# Editing a minibinder against a DNA binding protein

The target was a DNA binding protein, or possibly one domain of it: MMRSAVTPEQAGRLAEWVEGLPTPFTLTFKEGKVRTISQNALLHKWIGEIAKQTHSPVDQVKRECKFYQGCPILMADDPLFCAFLKHLKDLTLEEKIAAMDYVSVTSVMTTKQLSQMGDAMRAKYLPQGIQMTDPEGNR

The starting minibinder: FSGMTIEELEKEIDKLAEEIMKLIDELREVSFEDEVKAKEVLKAIVQLFEERAKAMRTLKKKRQ

Backbone model:
């Protein structure tokens, strides 16, 4: 559970709430504002969650998501990106996945394309029992 | 790109696309055994795609 305060009045109400909690408990304090998560940041958070739950290296999961979930979306919408990825088709599968370390995918996507990539990632990993943070998980 | 007109942005996007096409042709001629050269060309292509994406986002905002 995470709670935040941006004013002294909110901090006072938070302190009252803490006094009402059953003991024992542990509190963690972090200074600063709670940041909203962009769609790009959410996809990268999901990559970390997938990696943890599959016991896989984060970088490998990222490469695979970019190759299998991201690239097809860009290729469908952008003939120039399609021509670029066509050159990569002469590589082995392993080489194509490794090339994803260098290819910009999420950073060149529109908001619609990021949503499509997120949907594709959920379609692959939710059936495997992978838990993925809801975009507005506290809603 | 914020200081460019819609027409100027359209021309810049086309120019970036032409530069990308030239580098893709160069990449096709580089042996993948020459990893240093292939990596240099690949990085240049990626940078140009990022610049093109920035210009396209700016253009979309101006058309709204």
């Amino acid at each position: 559970m995470m709670r935040s305060a941006v004013t002294p009045e909110q901090a006072g109400r938070l302190a009252e709430w803490v006094e009402g909690l059953p003991t024992p408990f542990t509190l963690t304090f972090k200074e600063g504002k709670v940041r909203t998560i962009s769609q790009n940041a959410l996809l990268h958070k999901w990559i970390g969650e997938i990696a943890k739950q599959t016991h896989s290296p984060v970088d490998q999961v990222k490469r695979e998501c970019k190759f299998y979930q991201g690239c097809p979306i860009l290729m469908a919408d952008d003939p120039l990106f399609c021509a670029f990825l066509k050159h990569l088709k002469d590589l082995t599968l392993e080489e194509k996945i490794a090339a994803m370390d260098y290819v910009s995918v999420t950073s060149v996507m529109t908001t619609k394309q990021l949503s499509q990539m997120g949907d594709a990632m959920r379609a692959k990993y939710l059936p495997q029992g992978i838990q993925m943070t809801d975009p507005e998980g506290n809603r | 790109f914020s200081g460019m007109t819609i027409e100027e942005l359209e021309k810049e996007i086309d120019k970036l696309a032409e530069e990308i096409m030239k580098l893709i042709d160069e990449l096709r001629e580089v042996s993948f055994e020459d990893e240093v050269k292939a990596k240099e060309v690949l990085k240049a292509i990626v940078q140009l795609f990022e610049e093109r994406a920035k210009a396209m986002r700016t253009l979309k905002k101006k058309r709204q």

Every structure and outcome described here was computed, and none was measured in the laboratory.

## R52K

The first candidate put lysine in place of R52, on the binder's second helix. The arginine formed a salt bridge with target D78 and lay against target L80. Predicted binding was sharply reduced, so the starting sequence remained the working design. The candidate could not be placed reliably on the target. Lysine kept the charge, which suggested that arginine's reach or its flat guanidinium group mattered too.

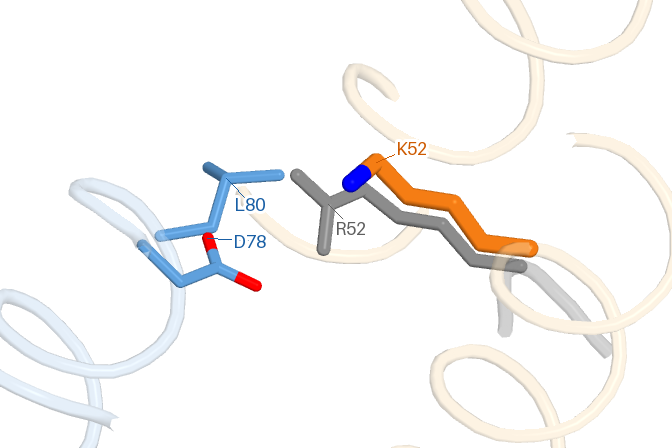
R52K beside target D78 and L80, with the old side chain in gray, the new one in orange and the target's residues in blue. Here and below, any dashes link polar atoms that lie close in one sampled model; the text counts only contacts that most of the models share.

## F32Y

F32, in the loop between the binder's helices, rested on target L91. Adding a hydroxyl to its ring was computed to be highly unfavorable, and the edit was dropped. With no trustworthy model of the complex, the cause was uncertain, though burying a polar group beside leucine may have been costly.

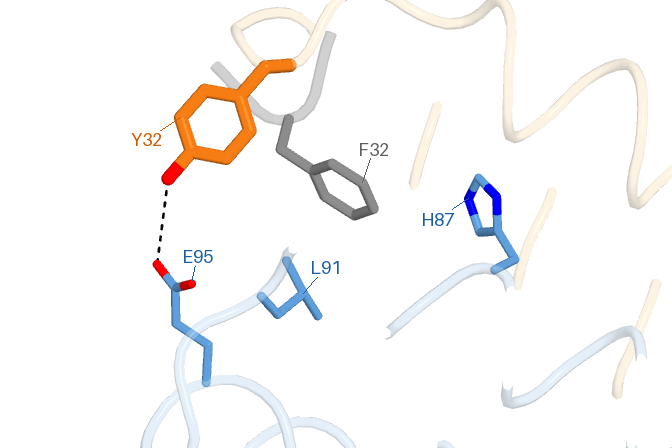
F32Y with target H87, L91 and E95.

## R52F

Phenylalanine was tried at binder position 52, where arginine engaged target D78 and L80. This candidate came out far behind the working design in the prediction, and no convincing binding mode emerged. A ring might cover the leucine but cannot form a salt bridge. Taken with the lysine result, this implied that the site needed both arginine's charge and its shape.

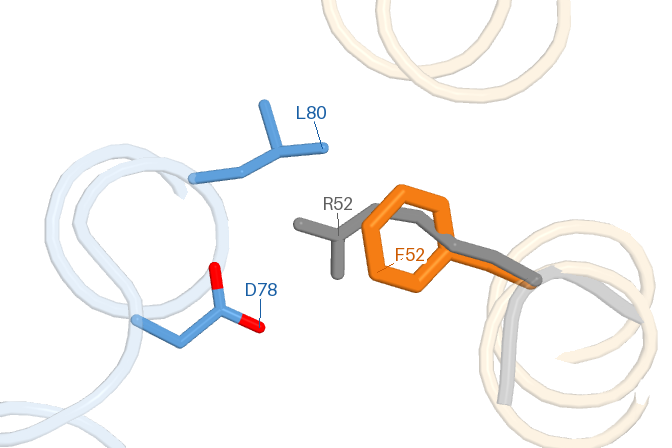
R52F laid onto the working design's pose, near target D78 and L80.

## A17Y

A17, on the binder's first helix, only grazed target L80. Enlarging it to tyrosine was predicted to impair binding severely, and alanine stayed. The resulting complex was too uncertain to read, but there was plausibly no room for so large a ring among the side chains already around that leucine.

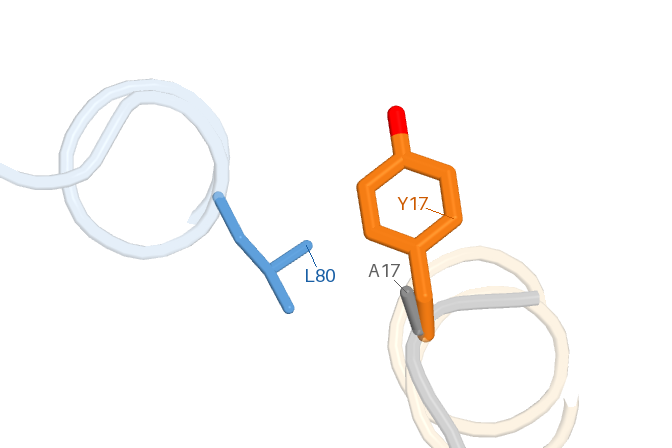
A17Y next to target L80.

## E50S

This edit shortened E50, a second-helix binder residue that leaned on target S104 and hydrogen-bonded to it. Predicted binding was reduced, and the glutamate was retained. Serine lost the hydrogen bond and merely brushed target V108, probably because it was too short to span the gap. Binder V46 settled against target S104, evidently without making up the loss.

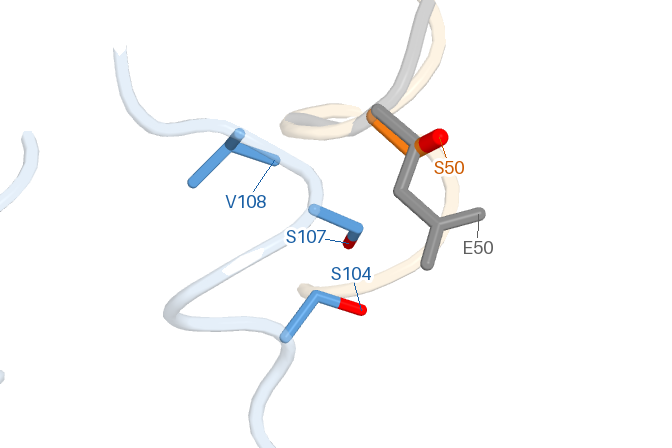
E50S with target S104, S107 and V108.

## E50D

The same glutamate, the binder's partner for target S104, was next changed to aspartate. Predicted binding was essentially unchanged, and the working design kept E50. Aspartate gave up the packing against the serine but preserved the hydrogen bond. Set beside E50S, this pointed to the polar interaction as the more valuable part of the contact.

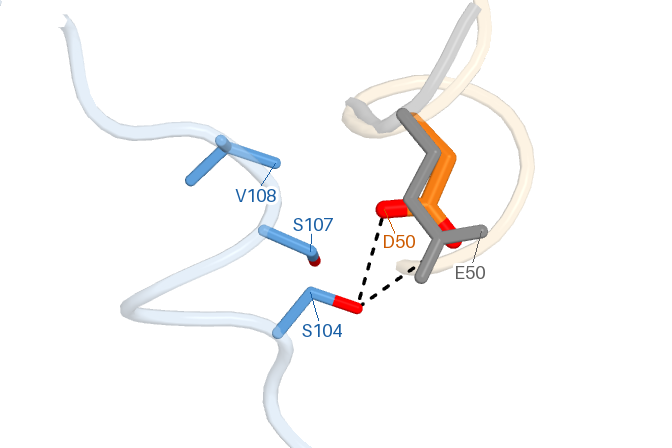
E50D with target S104, S107 and V108.

## F49L

Leucine replaced F49, whose ring projected from the binder's second helix onto target L80, F81 and F84. The edit was computed to be strongly unfavorable and was discarded. The candidate had no well-defined position on the target. Leucine is hydrophobic too, but it likely could not cover this helical patch as a broad aromatic ring did.

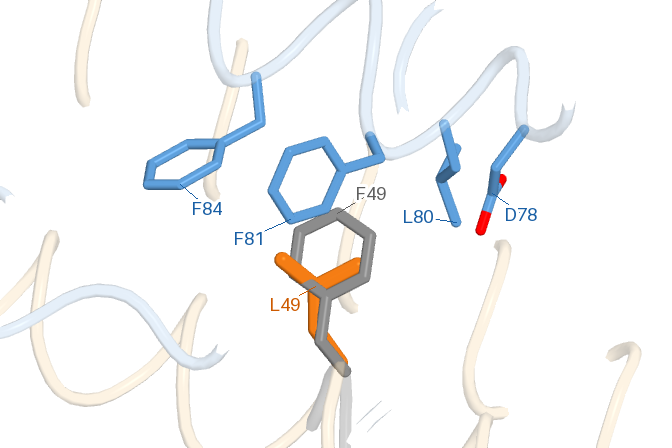
F49L among target D78, L80, F81 and F84.

## I24T+R57M

This candidate changed both binder helices. On the first, I24 sat against target F84, and on the second, R57 hydrogen-bonded to the backbone of target S107. The pair came out far behind in the prediction, and neither edit was kept. No dependable structure resulted. Threonine offers less nonpolar surface and methionine cannot donate arginine's hydrogen bond, so either edit, or both, could have been responsible.

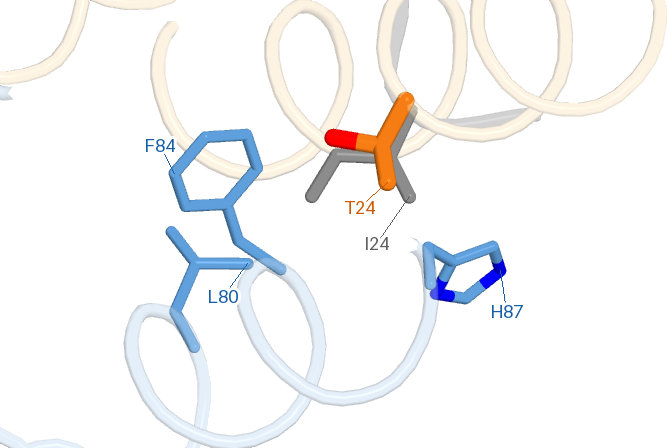
The I24T edit with target L80, F84 and H87.

## K39Q

K39, early in the binder's second helix, lay against target Y102. With glutamine there, predicted binding stayed about level, and the edit was not adopted. The new side chain made only glancing contact with the tyrosine, so neither lysine's charge nor its packing appeared to contribute much.

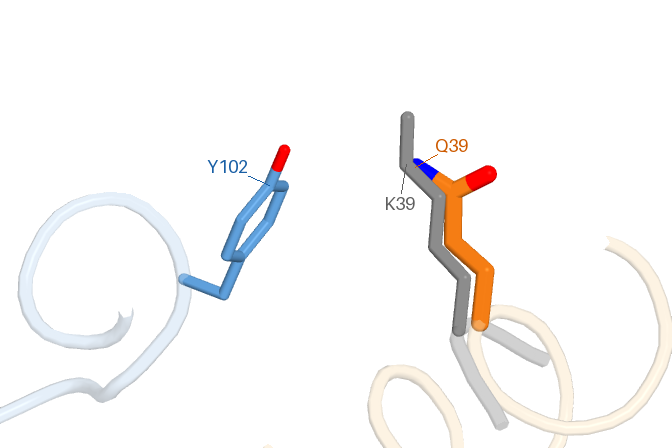
K39Q beside target Y102.

## V46N

Asparagine replaced V46, midway along the binder's second helix, where valine only skimmed target Y102, V103 and S104. Predicted binding was greatly improved, and this candidate became the working design.

N46 packed against target V103 and S104 and hydrogen-bonded to the backbone of S104, while binder E50 gained a hydrogen bond to target S107. Target V103 and S104 lay in a loop, where backbone groups are often free to take a partner. An amide can satisfy such groups and valine cannot, which probably accounted for much of the gain.

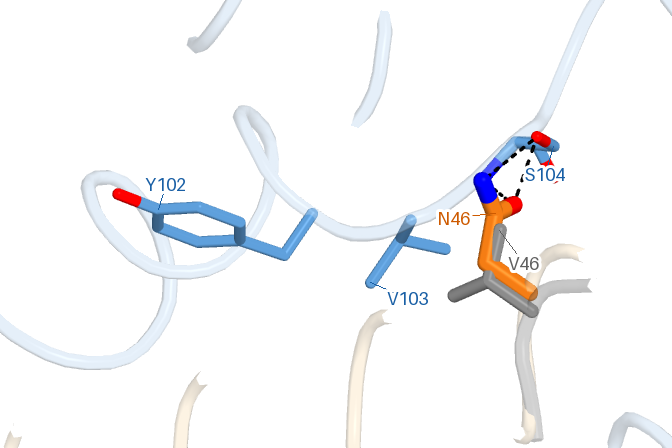
V46N alongside target Y102, V103 and S104.

## F49V

With N46 in place, valine was substituted for binder F49, the ring that met target L80, F81 and F84. The edit was predicted to impair binding heavily, and phenylalanine remained. As with leucine, the model could not settle on an arrangement for the complex, strengthening the inference that smaller aliphatic side chains left this patch underfilled.

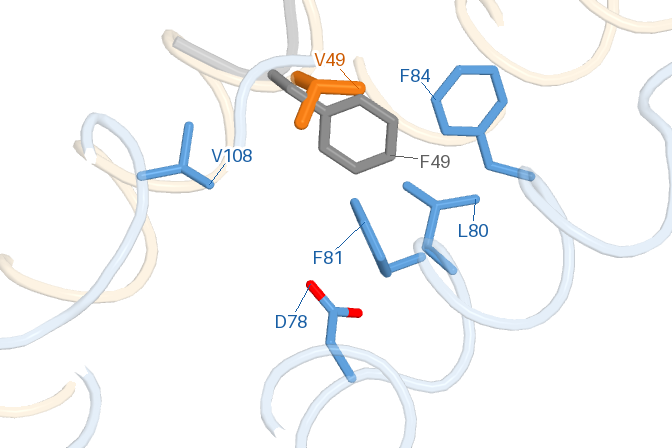
F49V with target D78, L80, F81, F84 and V108.

## K37R

K37, on the binder's second helix, had no persistent contact with the target. Exchanging it for arginine was computed to be roughly neutral, and the working design stood. Arginine found no lasting partner either. A hydrogen bond appeared between binder K39 and target Y102, but brought no evident benefit.

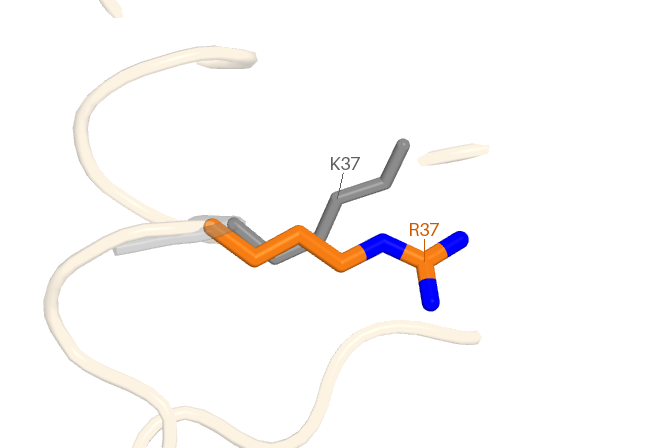
K37R, with no target residue near enough to be drawn.

## R28A

R28, toward the end of the binder's first helix, rested against target H87 and was cut back to alanine. The candidate came out about even in the prediction and was not carried forward. Alanine scarcely reached the histidine, and binder K39 again hydrogen-bonded to target Y102. The arginine's contact seemed dispensable, unless that new bond masked a small loss.

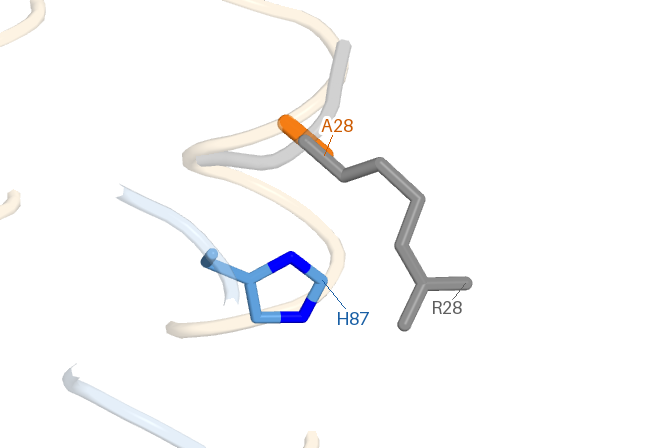
R28A next to target H87.

## K39M

Methionine was the next replacement for binder K39, the lysine lying on target Y102. Predicted binding was effectively unchanged, so the edit was set aside. Methionine still packed against the ring. As with glutamine, the position appeared to have no particular need for a positive charge.

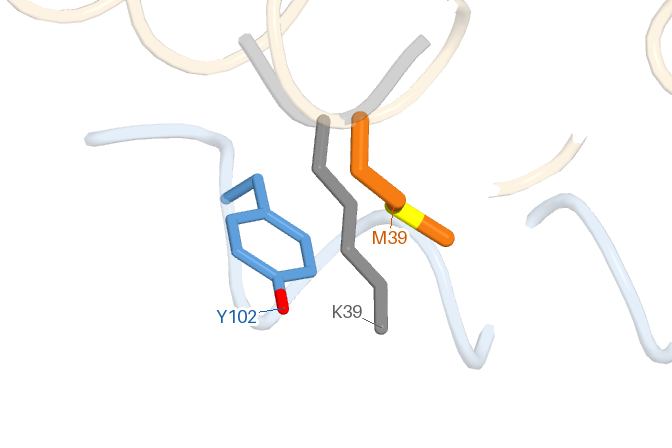
K39M beside target Y102.

## I24M

In the working design, I24 on the binder's first helix contacted target F84 and H87. Changing it to methionine was predicted to improve binding, and M24 joined N46 in the working design. Methionine kept the contact with target F84 and traded H87 for A83. Its longer, unbranched chain may have followed the surface of the target helix more closely.

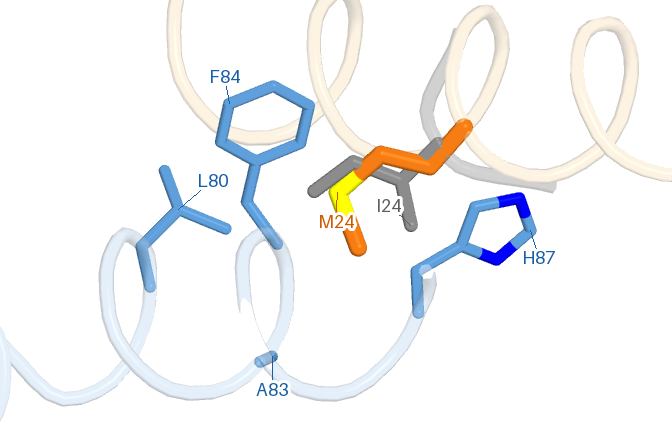
I24M with target L80, A83, F84 and H87.

## M24W

The binder's new M24, seated on target A83 and F84, was then enlarged to tryptophan. Predicted binding was greatly reduced, and methionine was kept. Tryptophan retained those partners and added target H87, so the contacts alone did not explain the loss. A bulky, rigid indole may have fitted only at the cost of strain.

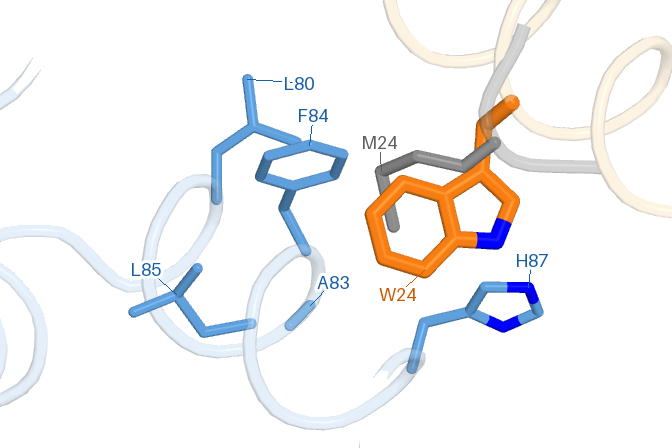
M24W with target L80, A83, F84, L85 and H87.

## S31L

S31, at the end of the binder's first helix, made no sustained contact with the target. Leucine there was computed to be favorable and was carried forward. It reached target L88 and L91, and the neighboring binder F32 gained packing against target D90. The likely benefit was an extension of the hydrophobic interface onto leucines that a small polar serine had not engaged.

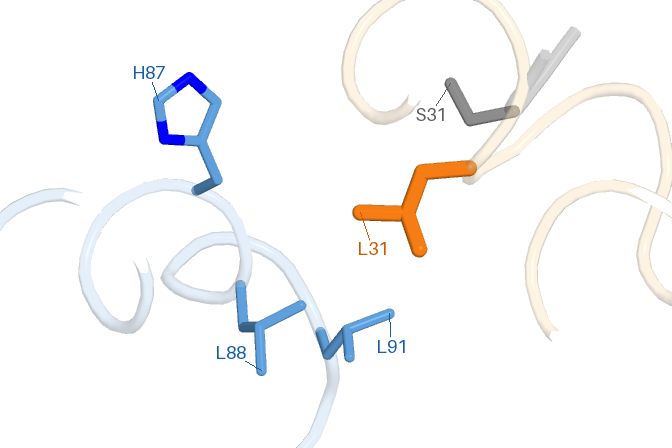
S31L near target H87, L88 and L91.

## K39I+L42I

Isoleucine was introduced at two positions on the binder's second helix: K39, which touched target Y102, and L42, which touched target F84 and Y102. The candidate came out ahead in the prediction and became the working design.

Both isoleucines packed against target Y102. Position 42 lost its contact with target F84, which binder L27 now reached. Branched nonpolar side chains may have made a better seat for the tyrosine ring, but neither edit was tried alone, so the credit could not be divided.

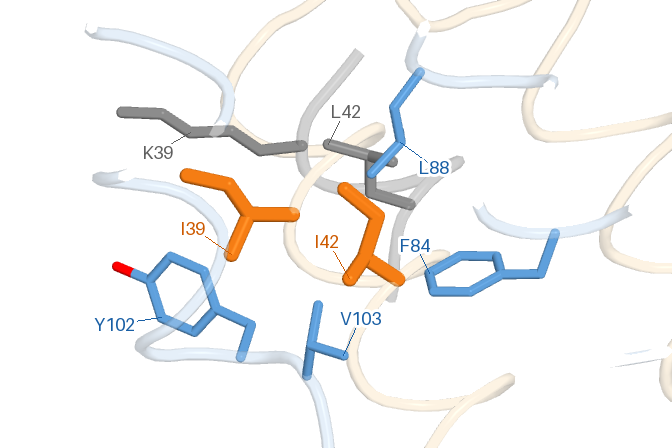
K39I+L42I with target F84, L88, Y102 and V103.

## I24M+S31L+K39I+L42I+V46N

The last working design was the best of the series and came out far ahead of the start in the prediction, with a confidently modelled interface.

Its sequence: FSGMTIEELEKEIDKLAEEIMKLMDELREVLFEDEVKAIEVIKAINQLFEERAKAMRTLKKKRQ

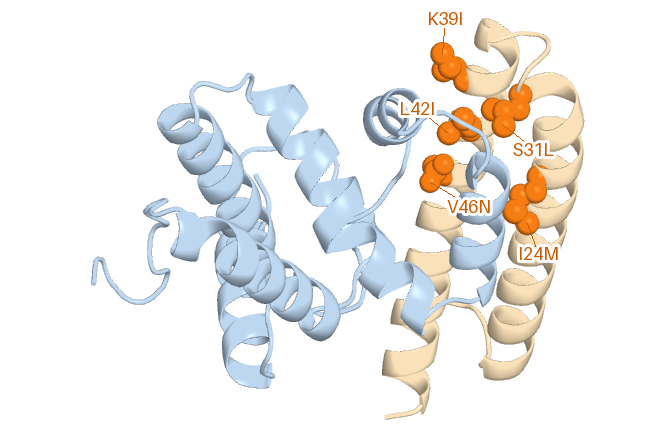
The whole final complex, with the target in pale blue, the binder in pale orange and the side chains that differ from the start as orange spheres.

## What the predictions favored against this target

The predictions favored close nonpolar cover for the target's helical patch at L80, F81, A83 and F84. Binder F49 sat at its center, supported by I20, M24, L27 and I45. Position 49 appeared to need its aromatic ring, while flexible methionine did best at position 24. At the edge of the patch, arginine was preferred at binder position 52, where it paired with target D78 and also covered target L80.

Around target S104, the preference was for polar side chains able to reach a hydrogen-bonding partner. Asparagine at binder position 46 gave the largest predicted gain, and in the final model it bonded to the backbone of target Y102 and S104. Binder E50 bonded to target S104 and S107, and aspartate had served about as well in the starting design. Farther out, the predictions favored hydrophobic residues: binder L31 and F32 by target L88 and L91, and the binder pair I39 and I42 against target Y102. The edits tried at binder positions 28 and 37 made little difference.

The predictions argued against smaller aliphatic residues at binder position 49, lysine or phenylalanine at 52, and serine at 50, as well as the combination I24T+R57M. They also disfavored a hydroxyl on the ring at 32, and large aromatic side chains at 17 or 24.